# Shaping a minibinder for ribosome-binding factor A

How can a small helical protein cover a surface where greasy side chains lie among charged ones and exposed backbone? This site on bacterial ribosome-binding factor A poses that problem across an N-terminal loop and helix, neighboring strands and a C-terminal helix.

Target sequence: MKLVTKRQARVGDLLARTIAEMIHRKIKDPRIDGVTITGVDVSMDLKIGRVFFCIHNEDNRDQAQQGLDSSAGYLRHELRKMLRLKNVPVLSFQYDTSFEYGSKIDSILEDIEKDEKPGS

Starting binder, 84 residues: SLKEAADETEDVLIEFILLVKASNKKKEFTETLKALAYNHHYLARPYVAIVENGDTDEEKIQSLKEAFEELKALTEESIEEAQQ

A model of the two together, with the target as the first chain:
């Protein structure tokens, strides 16, 4: 298993932020209400994007999975229009069972960014 | 062990984040920090899957352990750079 490059990391972060925005602003499927995008793992050749998600109410996990799966083609089409990537990865959605463990470092990093910019 | 490699990598990464904050070098190291943190989360997903499933595939476990050790080494190199 090999670490990802800075380029893969930048593309993964860009995709995660862009997909999260589209889900909140453009998709009106009630099955995905409350979904949080936790990250995107991109393959080295950028052909596959594995989109991880969680949801506050775990009872709705299967509904969220179904709604995201049915939205995958639309999201990929919109990503093509919004981003400069020559080829947008094929999207697959997977529930993030590791969010609590995996987000610890991200939370600490986010906290130091807030301390630098305490507001207006 | 895999758990030890994961724990040590996390500890060093937290140390680096706190060092960058204390030394006021955020602008110099933010991209590096983000790439290291992304890799940590990237490894965390298979790690949690192995721990939760009780996976005993020795090749998968060894491969992931080596990836954590590489991430730790990169983070240690970044700490040395930030302390100059």
């Amino acid at each position: 298993m090999k670490l990802v490059t800075k380029r893969q990391a930048r593309v993964g972060d860009l995709l995660a932020r862009t997909i999260a925005e589209m889900i909140h602003r453009k998709i009106k499927d009630p099955r995905i209400d409350g979904v949080t995008i936790t990250g995107v793992d991109v393959s080295m050749d950028l052909k596959i994007g594995r989109v991880f998600f969680c949801i506050h109410n775990e009872d709705n996990r299967d509904q969220a999975q179904q709604g995201l799966d049915s939205s995958a083609g639309y999201l990929r089409h919109e990503l093509r229009k919004m981003l400069r990537l020559k080829n947008v990865p094929v999207l697959s959605f997977q529930y993030d069972t590791s969010f609590e463990y995996g987000s610890k470092i991200d939370s600490i990093l986010e906290d130091i960014e807030k301390d630098e910019k305490p507001g207006s | 062990s895999l758990k030890e490699a994961a724990d040590e990598t996390e500890d060093v990464l937290i140390e680096f984040i706190l060092l960058v904050k204390a030394s006021n070098k955020k602008k110099e190291f933010t991209e590096t920090l983000k790439a290291l943190a992304y890799n940590h989360h990237y490894l965390a997903r298979p790690y949690v899957a192995i721990v939760e499933n009780g996976d005993t595939d020795e090749e998968k476990i060894q491969s992931l352990k080596e990836a954590f050790e590489e991430l730790k080494a990169l983070t240690e190199e970044s700490i040395e750079e930030a302390q100059q």

All structures and binding outcomes here come from computation, and none has been measured. Each mutant is made from the incumbent, the best design so far, and compared with it. Mutations are always in the binder.

## 1. Thr32 to Gln

Problem: Would you keep the Thr32 to Gln mutant or drop it?

Solution: Either way; predicted binding hardly shifts, and the starting design remains the incumbent. At this position on binder helix 2, threonine only grazes target Lys6, and the longer glutamine does no more.

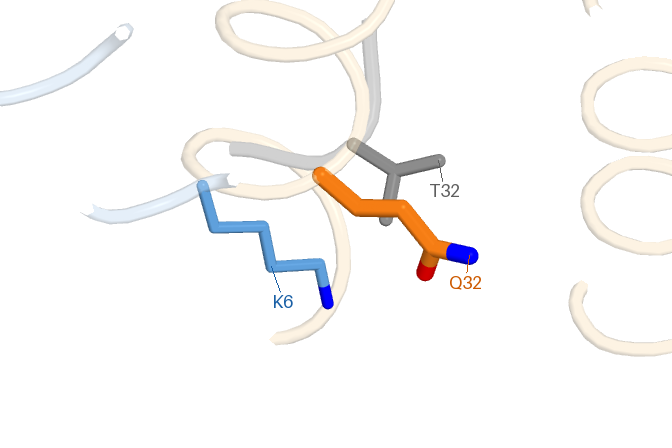
Thr32 to Gln beside target Lys6, with the old side chain gray, the new one orange and the target's residues blue. The close-ups each come from a single predicted structure, whose polar contacts are dashed; the text follows the consensus of the predictions, so the two can differ.

## 2. Arg45 to Val

Problem: What does Arg45 to Val do to the interaction with the target?

Solution: It loosens the predicted interaction, so Arg45 stays. This helix 2 arginine forms salt bridges with target Asp41 and Asp96 and rests against target Phe52. Valine keeps the Phe52 contact but is short and uncharged, so leaving those acids unpaired probably explains the loss.

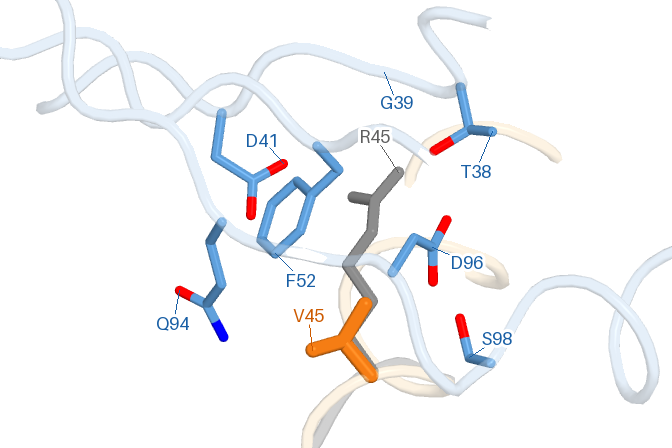
Arg45 to Val near target Asp41, Phe52 and Asp96.

## 3. Lys21 to Asn and Tyr42 to Gly

Problem: Give a verdict on Lys21 to Asn with Tyr42 to Gly: tighter, looser, or the same binding?

Solution: Looser, by prediction, and the incumbent stands. On helix 1, Asn21 still meets target Ile112 but lacks the lysine's salt bridge to target Asp115. On helix 2, glycine gives up the tyrosine's packing against target Met1, Val4 and Asp41. Either loss could be responsible.

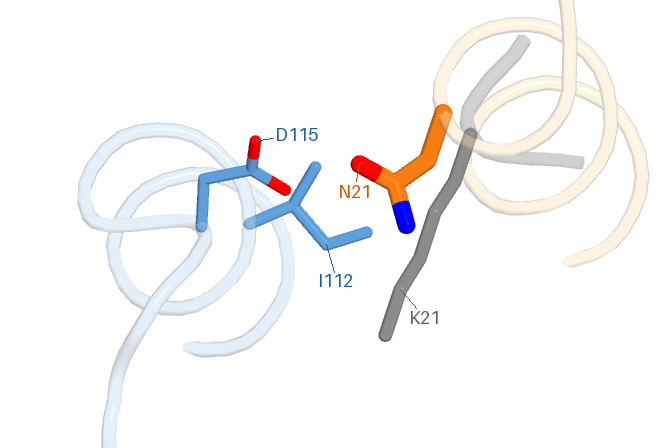
Lys21 to Asn beside target Ile112 and Asp115.

## 4. Tyr38 to Trp

Problem: What happens to binding when the binder carries Tyr38 to Trp?

Solution: Binding is predicted to deteriorate, so Tyr38 stays. From helix 2, the tyrosine lies against target Val4, Ala9, Gly12 and Asp13 and hydrogen bonds to the backbone of target Val40. Tryptophan covers much the same patch but loses that bond and the Val4 contact, suggesting that bulk cannot replace a well-placed hydroxyl.

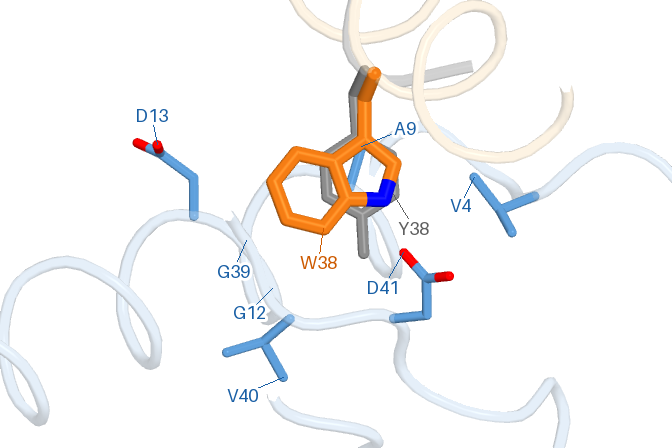
Tyr38 to Trp among target Val4, Ala9, Gly12, Asp13 and Val40.

## 5. His40 to Phe

Problem: Is the His40 to Phe mutant one to keep or to drop?

Solution: Keep it; predicted binding improves, and it becomes the incumbent. The helix 2 histidine contacts target Ile105, while phenylalanine also reaches target Tyr101. A nonpolar ring probably suits these hydrophobic neighbors better, enough to outweigh a lost salt bridge between binder Glu10 and target Lys104.

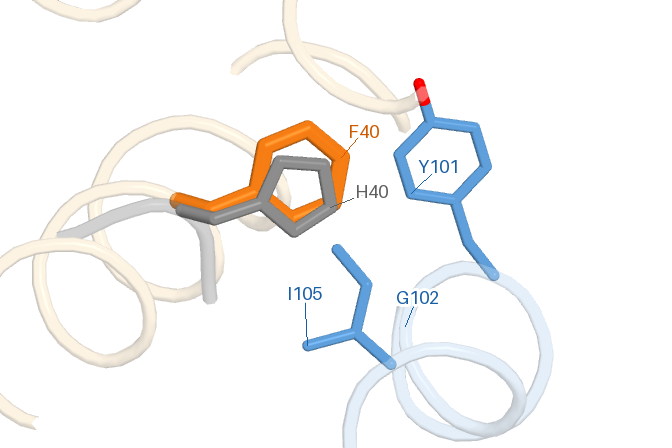
His40 to Phe beside target Tyr101, Gly102 and Ile105.

## 6. Phe40 to Ile

Problem: Can you say what Phe40 to Ile does to the interaction?

Solution: It loosens the modelled interaction, and Phe40 is retained. Isoleucine touches the same target residues, Tyr101 and Ile105, although binder Val48 loses contact with that tyrosine. A flat ring may fit this surface better than a branched chain, even a hydrophobic one.

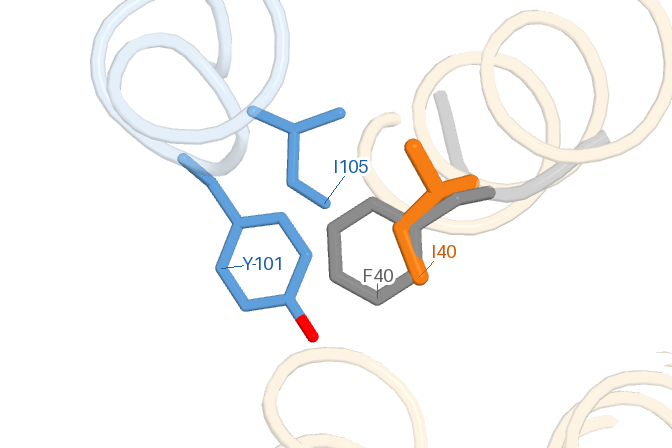
Phe40 to Ile beside target Tyr101 and Ile105.

## 7. Tyr42 to Phe

Problem: Is binding tighter, looser, or the same with Tyr42 to Phe?

Solution: About the same in the prediction, so the incumbent keeps Tyr42. Either ring sits against target Met1, Val4 and Asp41. The ring therefore seems to do the work here, with little help from the hydroxyl.

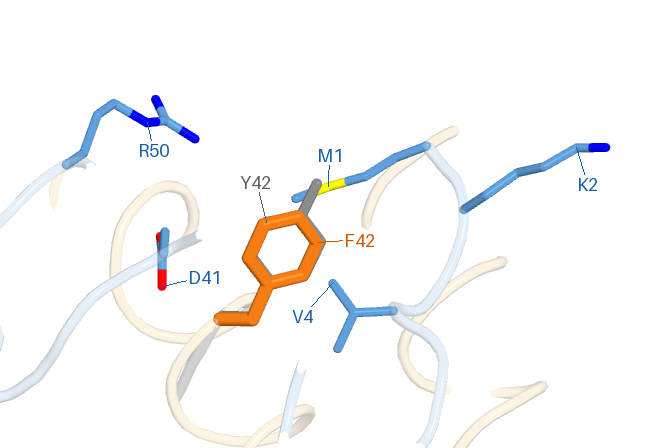
Tyr42 to Phe near target Met1, Val4 and Asp41.

## 8. Pro46 to Lys

Problem: How does binding respond to Pro46 to Lys?

Solution: It is expected to weaken, and Pro46 stays. Both side chains touch target Met1 from helix 2, so the direct contact does not explain the result. Packing shifts elsewhere, with binder Ile14 losing target Ile108 and binder Leu18 picking it up.

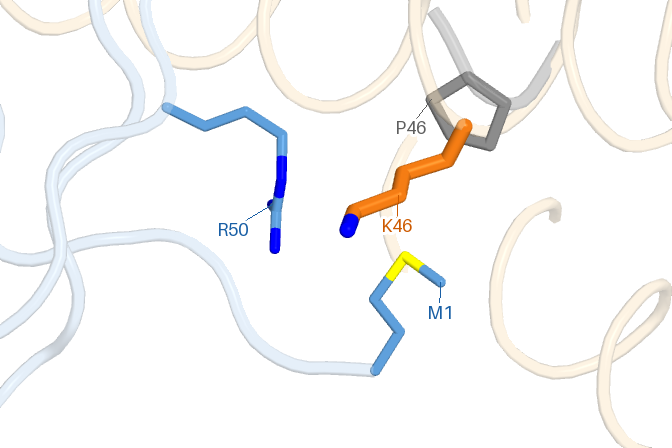
Pro46 to Lys near target Met1 and Arg50.

## 9. Leu71 to Arg

Problem: Would you keep or drop Leu71 to Arg?

Solution: Drop it; predicted binding suffers badly. Leu71, on binder helix 3, nestles against target Leu3. The mutant cannot be placed reliably on the target, so its contacts are unknown. A charge in this greasy spot may disrupt the interface or the packing of the binder's own helices.

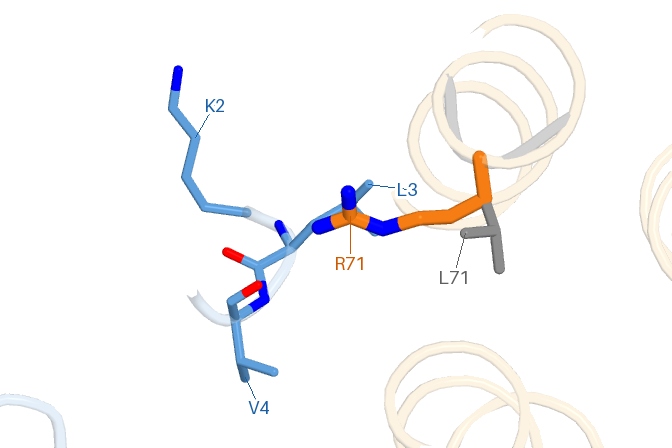
Leu71 to Arg, laid onto the incumbent's pose, near target Lys2, Leu3 and Val4.

## 10. His41 to Tyr

Problem: What effect does His41 to Tyr have on the interaction?

Solution: It loosens the computed interaction, so His41 remains. The helix 2 histidine touches target Gly102 and hydrogen bonds to target Asp106. Tyrosine keeps these contacts, adds target Ile105 and bonds to the Asp106 backbone too. The contacts leave the decline unexplained, a reminder that touching more need not mean fitting better.

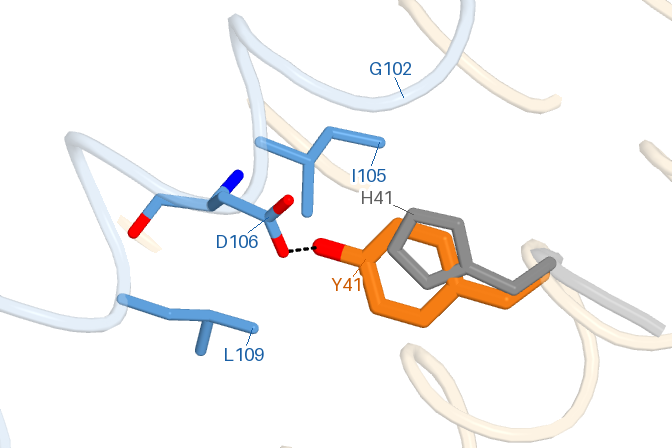
His41 to Tyr beside target Gly102, Ile105 and Asp106.

## 11. Ala35 to Tyr

Problem: What happens to binding with Ala35 to Tyr?

Solution: Binding is predicted to improve, and Tyr35 joins Phe40 in the incumbent. From helix 2, alanine reaches only target Lys6. Tyrosine spreads across target Thr5, Lys6 and Ala9 and hydrogen bonds to the backbone of target Val4. It plausibly fills unused space where the target's N-terminal loop becomes a helix, offsetting a lost salt bridge between binder Glu31 and target Arg10.

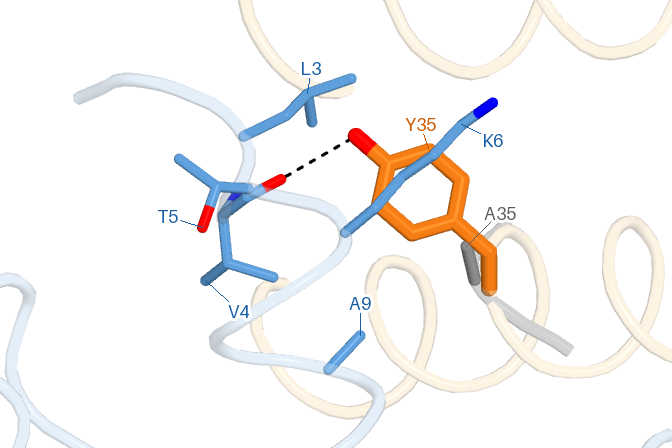
Ala35 to Tyr beside target Val4, Thr5, Lys6 and Ala9.

## 12. Glu31 to Asp and Tyr38 to Leu

Problem: Would you keep a mutant combining Glu31 to Asp with Tyr38 to Leu?

Solution: Drop it; modelled binding suffers. Neither acid at binder position 31 engages the target steadily. Leu38 retains target Ala9 but gives up target Val4, Gly12 and the hydrogen bond to the Val40 backbone. Losing the tyrosine is the likelier cause, though the mutations are not tested apart.

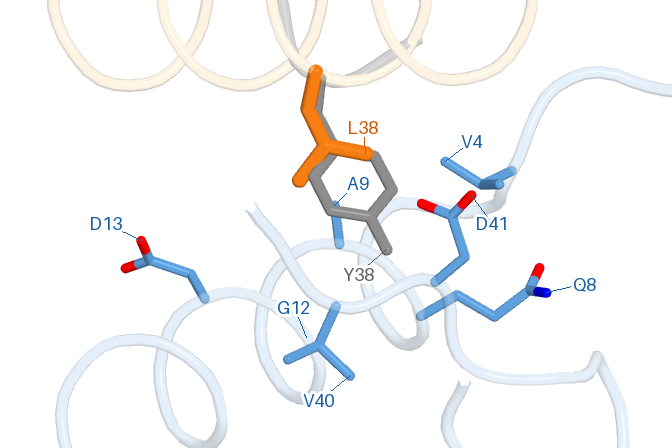
Tyr38 to Leu among target Val4, Ala9, Gly12 and Val40.

## 13. Arg45 to Tyr and Val48 to Tyr

Problem: What do Arg45 to Tyr and Val48 to Tyr together do to the interaction?

Solution: They greatly loosen it in the prediction, and neither is kept. Tyr45 meets target Phe52 but forfeits the salt bridges to target Asp41 and Asp96, as valine does. A turn further along helix 2, Tyr48 adds target Thr97 to the existing contacts with Ser98 and Tyr101. Lost charge pairing probably contributes, and the new rings may also crowd the site.

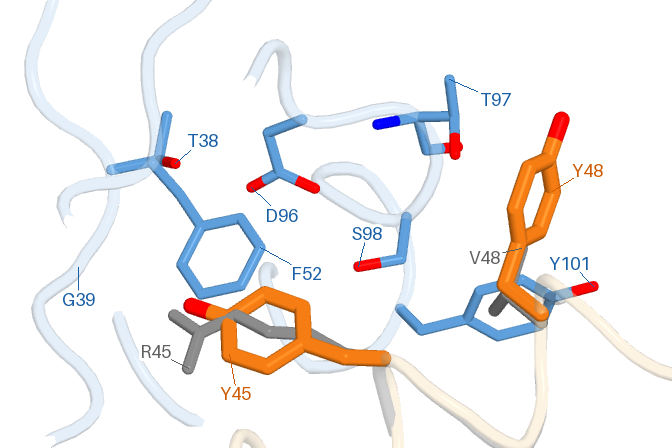
Arg45 to Tyr and Val48 to Tyr near target Phe52, Asp96, Thr97, Ser98 and Tyr101.

## 14. Glu10 to Val and Phe40 to Trp

Problem: What is your verdict on Glu10 to Val with Phe40 to Trp: tighter, looser, or the same?

Solution: Much the same, as computed, so the incumbent is unchanged. On helix 1, position 10 trades target Ile105 for target Lys104. Trp40 preserves the packing against target Tyr101 and Ile105 and adds a hydrogen bond to the backbone of target Gly102, while binder Ile14 and Ile17 lose some contacts. A larger ring appears tolerable, although opposing effects could be cancelling.

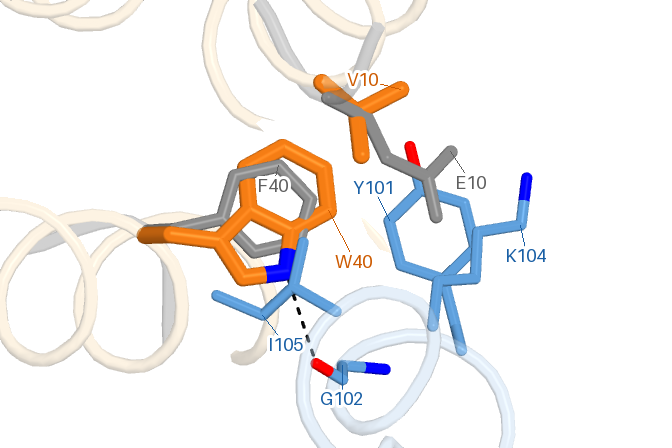
Phe40 to Trp and Glu10 to Val near target Tyr101, Gly102, Lys104 and Ile105.

## 15. Ile17 to Glu and Leu43 to Asp

Problem: What becomes of binding when the binder carries Ile17 to Glu and Leu43 to Asp?

Solution: It is predicted to deteriorate sharply, and the incumbent stands. Ile17 on helix 1 lies against target Ile108, Leu109 and Ile112, and Leu43 on helix 2 against target Met1 and Leu3. No trustworthy bound arrangement emerges for the mutant. Stripping water from a carboxylate to bury it against hydrocarbon is costly, and that could apply at either position.

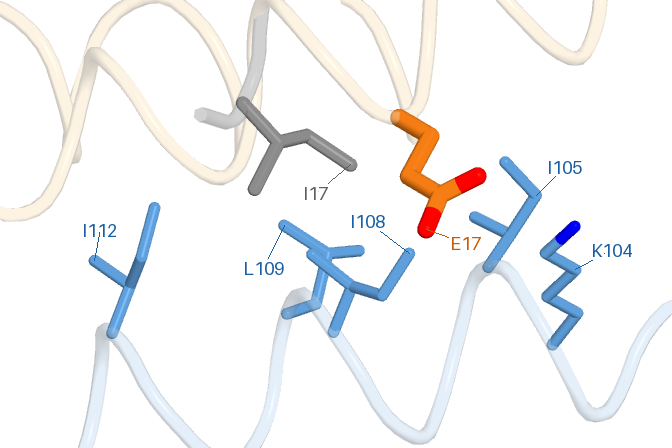
Ile17 to Glu, laid onto the incumbent's pose, near target Ile108, Leu109 and Ile112.

## 16. Ile17 to Ala and Thr30 to Leu

Problem: Would you keep or drop Ile17 to Ala paired with Thr30 to Leu?

Solution: Keep it; computed binding improves, and both mutations enter the incumbent. Ala17 holds only target Ile108, giving up Leu109 and Ile112. On helix 2, Leu30 brushes target Leu109, Ile112 and Glu113, where threonine makes no lasting contact. Binder Leu18 and Val20 now reach target Ile108 and Ile112, respectively, while binder Ile14 loses some packing. The helices may settle differently against the target, but neither mutation can take the credit alone.

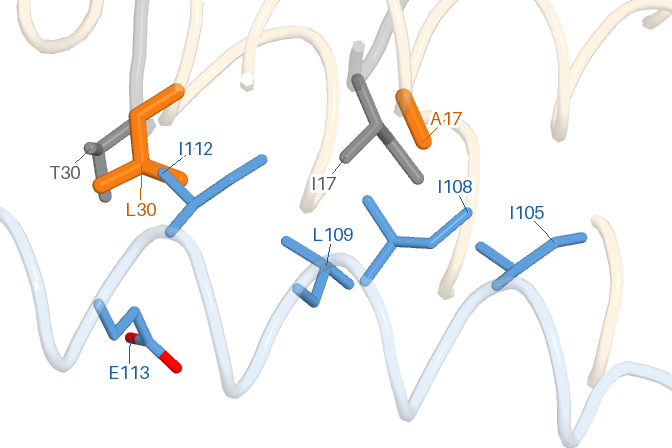
Ile17 to Ala and Thr30 to Leu near target Ile108, Leu109, Ile112 and Glu113.

## 17. His41 to Thr

Problem: What does His41 to Thr do to the interaction?

Solution: It loosens the predicted interaction, so His41 stays. In this incumbent, histidine touches target Gly102 and hydrogen bonds to target Asp106 and the backbone of target Tyr101. Threonine makes no consistent contact and is probably too short to span the gap.

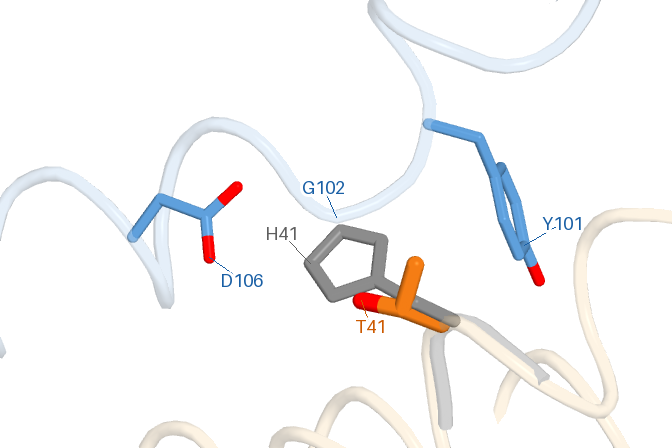
His41 to Thr beside target Tyr101, Gly102 and Asp106.

## 18. Leu30 to Phe and Phe40 to Met

Problem: What happens to binding with Leu30 to Phe and Phe40 to Met?

Solution: Binding is expected to deteriorate, and neither mutation is kept. Phe30 sits more fully against target Leu109, Ile112 and Glu113, but binder Lys34 loses its salt bridge to that glutamate. Met40 retains target Tyr101 while releasing target Gly102 and Ile105. A cost for removing the ring would agree with the isoleucine mutant, though position 30 may share the blame.

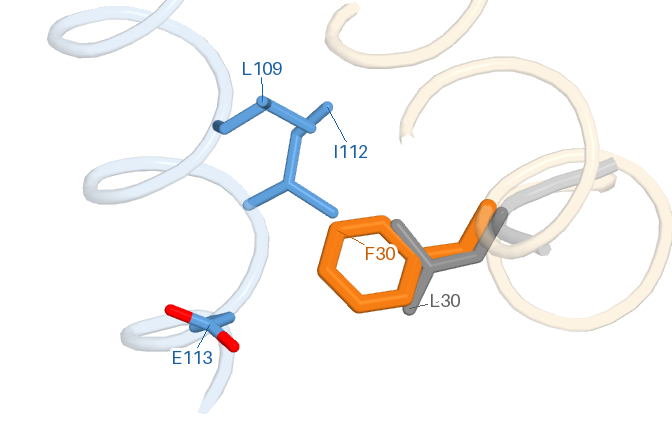
Leu30 to Phe beside target Leu109, Ile112 and Glu113.

## What does this target want from a binder?

The best design is mutant 16, which differs from the start by Ile17 to Ala, Thr30 to Leu, Ala35 to Tyr and His40 to Phe. It is predicted to bind far better than the start, and its interface is modelled with confidence.

Final sequence: SLKEAADETEDVLIEFALLVKASNKKKEFLETLKYLAYNFHYLARPYVAIVENGDTDEEKIQSLKEAFEELKALTEESIEEAQQ

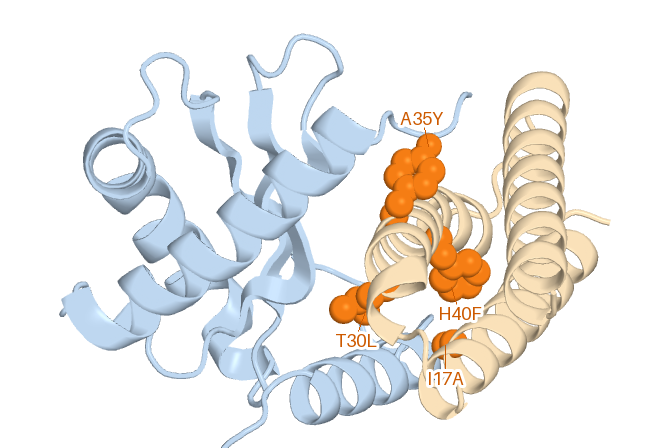
The final complex, with the target pale blue, the binder pale orange and the side chains that differ from the start as orange spheres.

The predictions favor an interface carried mainly by binder helix 2. Tyrosines at 35 and 38 combine packing with hydrogen bonds to the target's backbone. Position 40 prefers a hydrophobic aromatic ring against target Tyr101 and Ile105, and position 42 accepts tyrosine or phenylalanine. The target's acids call for polar partners, with binder His41 facing target Asp106 and binder Arg45 facing target Asp41.

On the flanks, the predictions favor nonpolar side chains: binder Leu43 and Leu71 around target Leu3, and binder Ala17 and Leu30, taken together, along the target's C-terminal helix. They argue against putting charges into these greasy patches, replacing Pro46 with lysine, or removing the charge at 45. Size alone is a poor guide, since larger rings at binder positions 38 and 41 weaken predicted binding.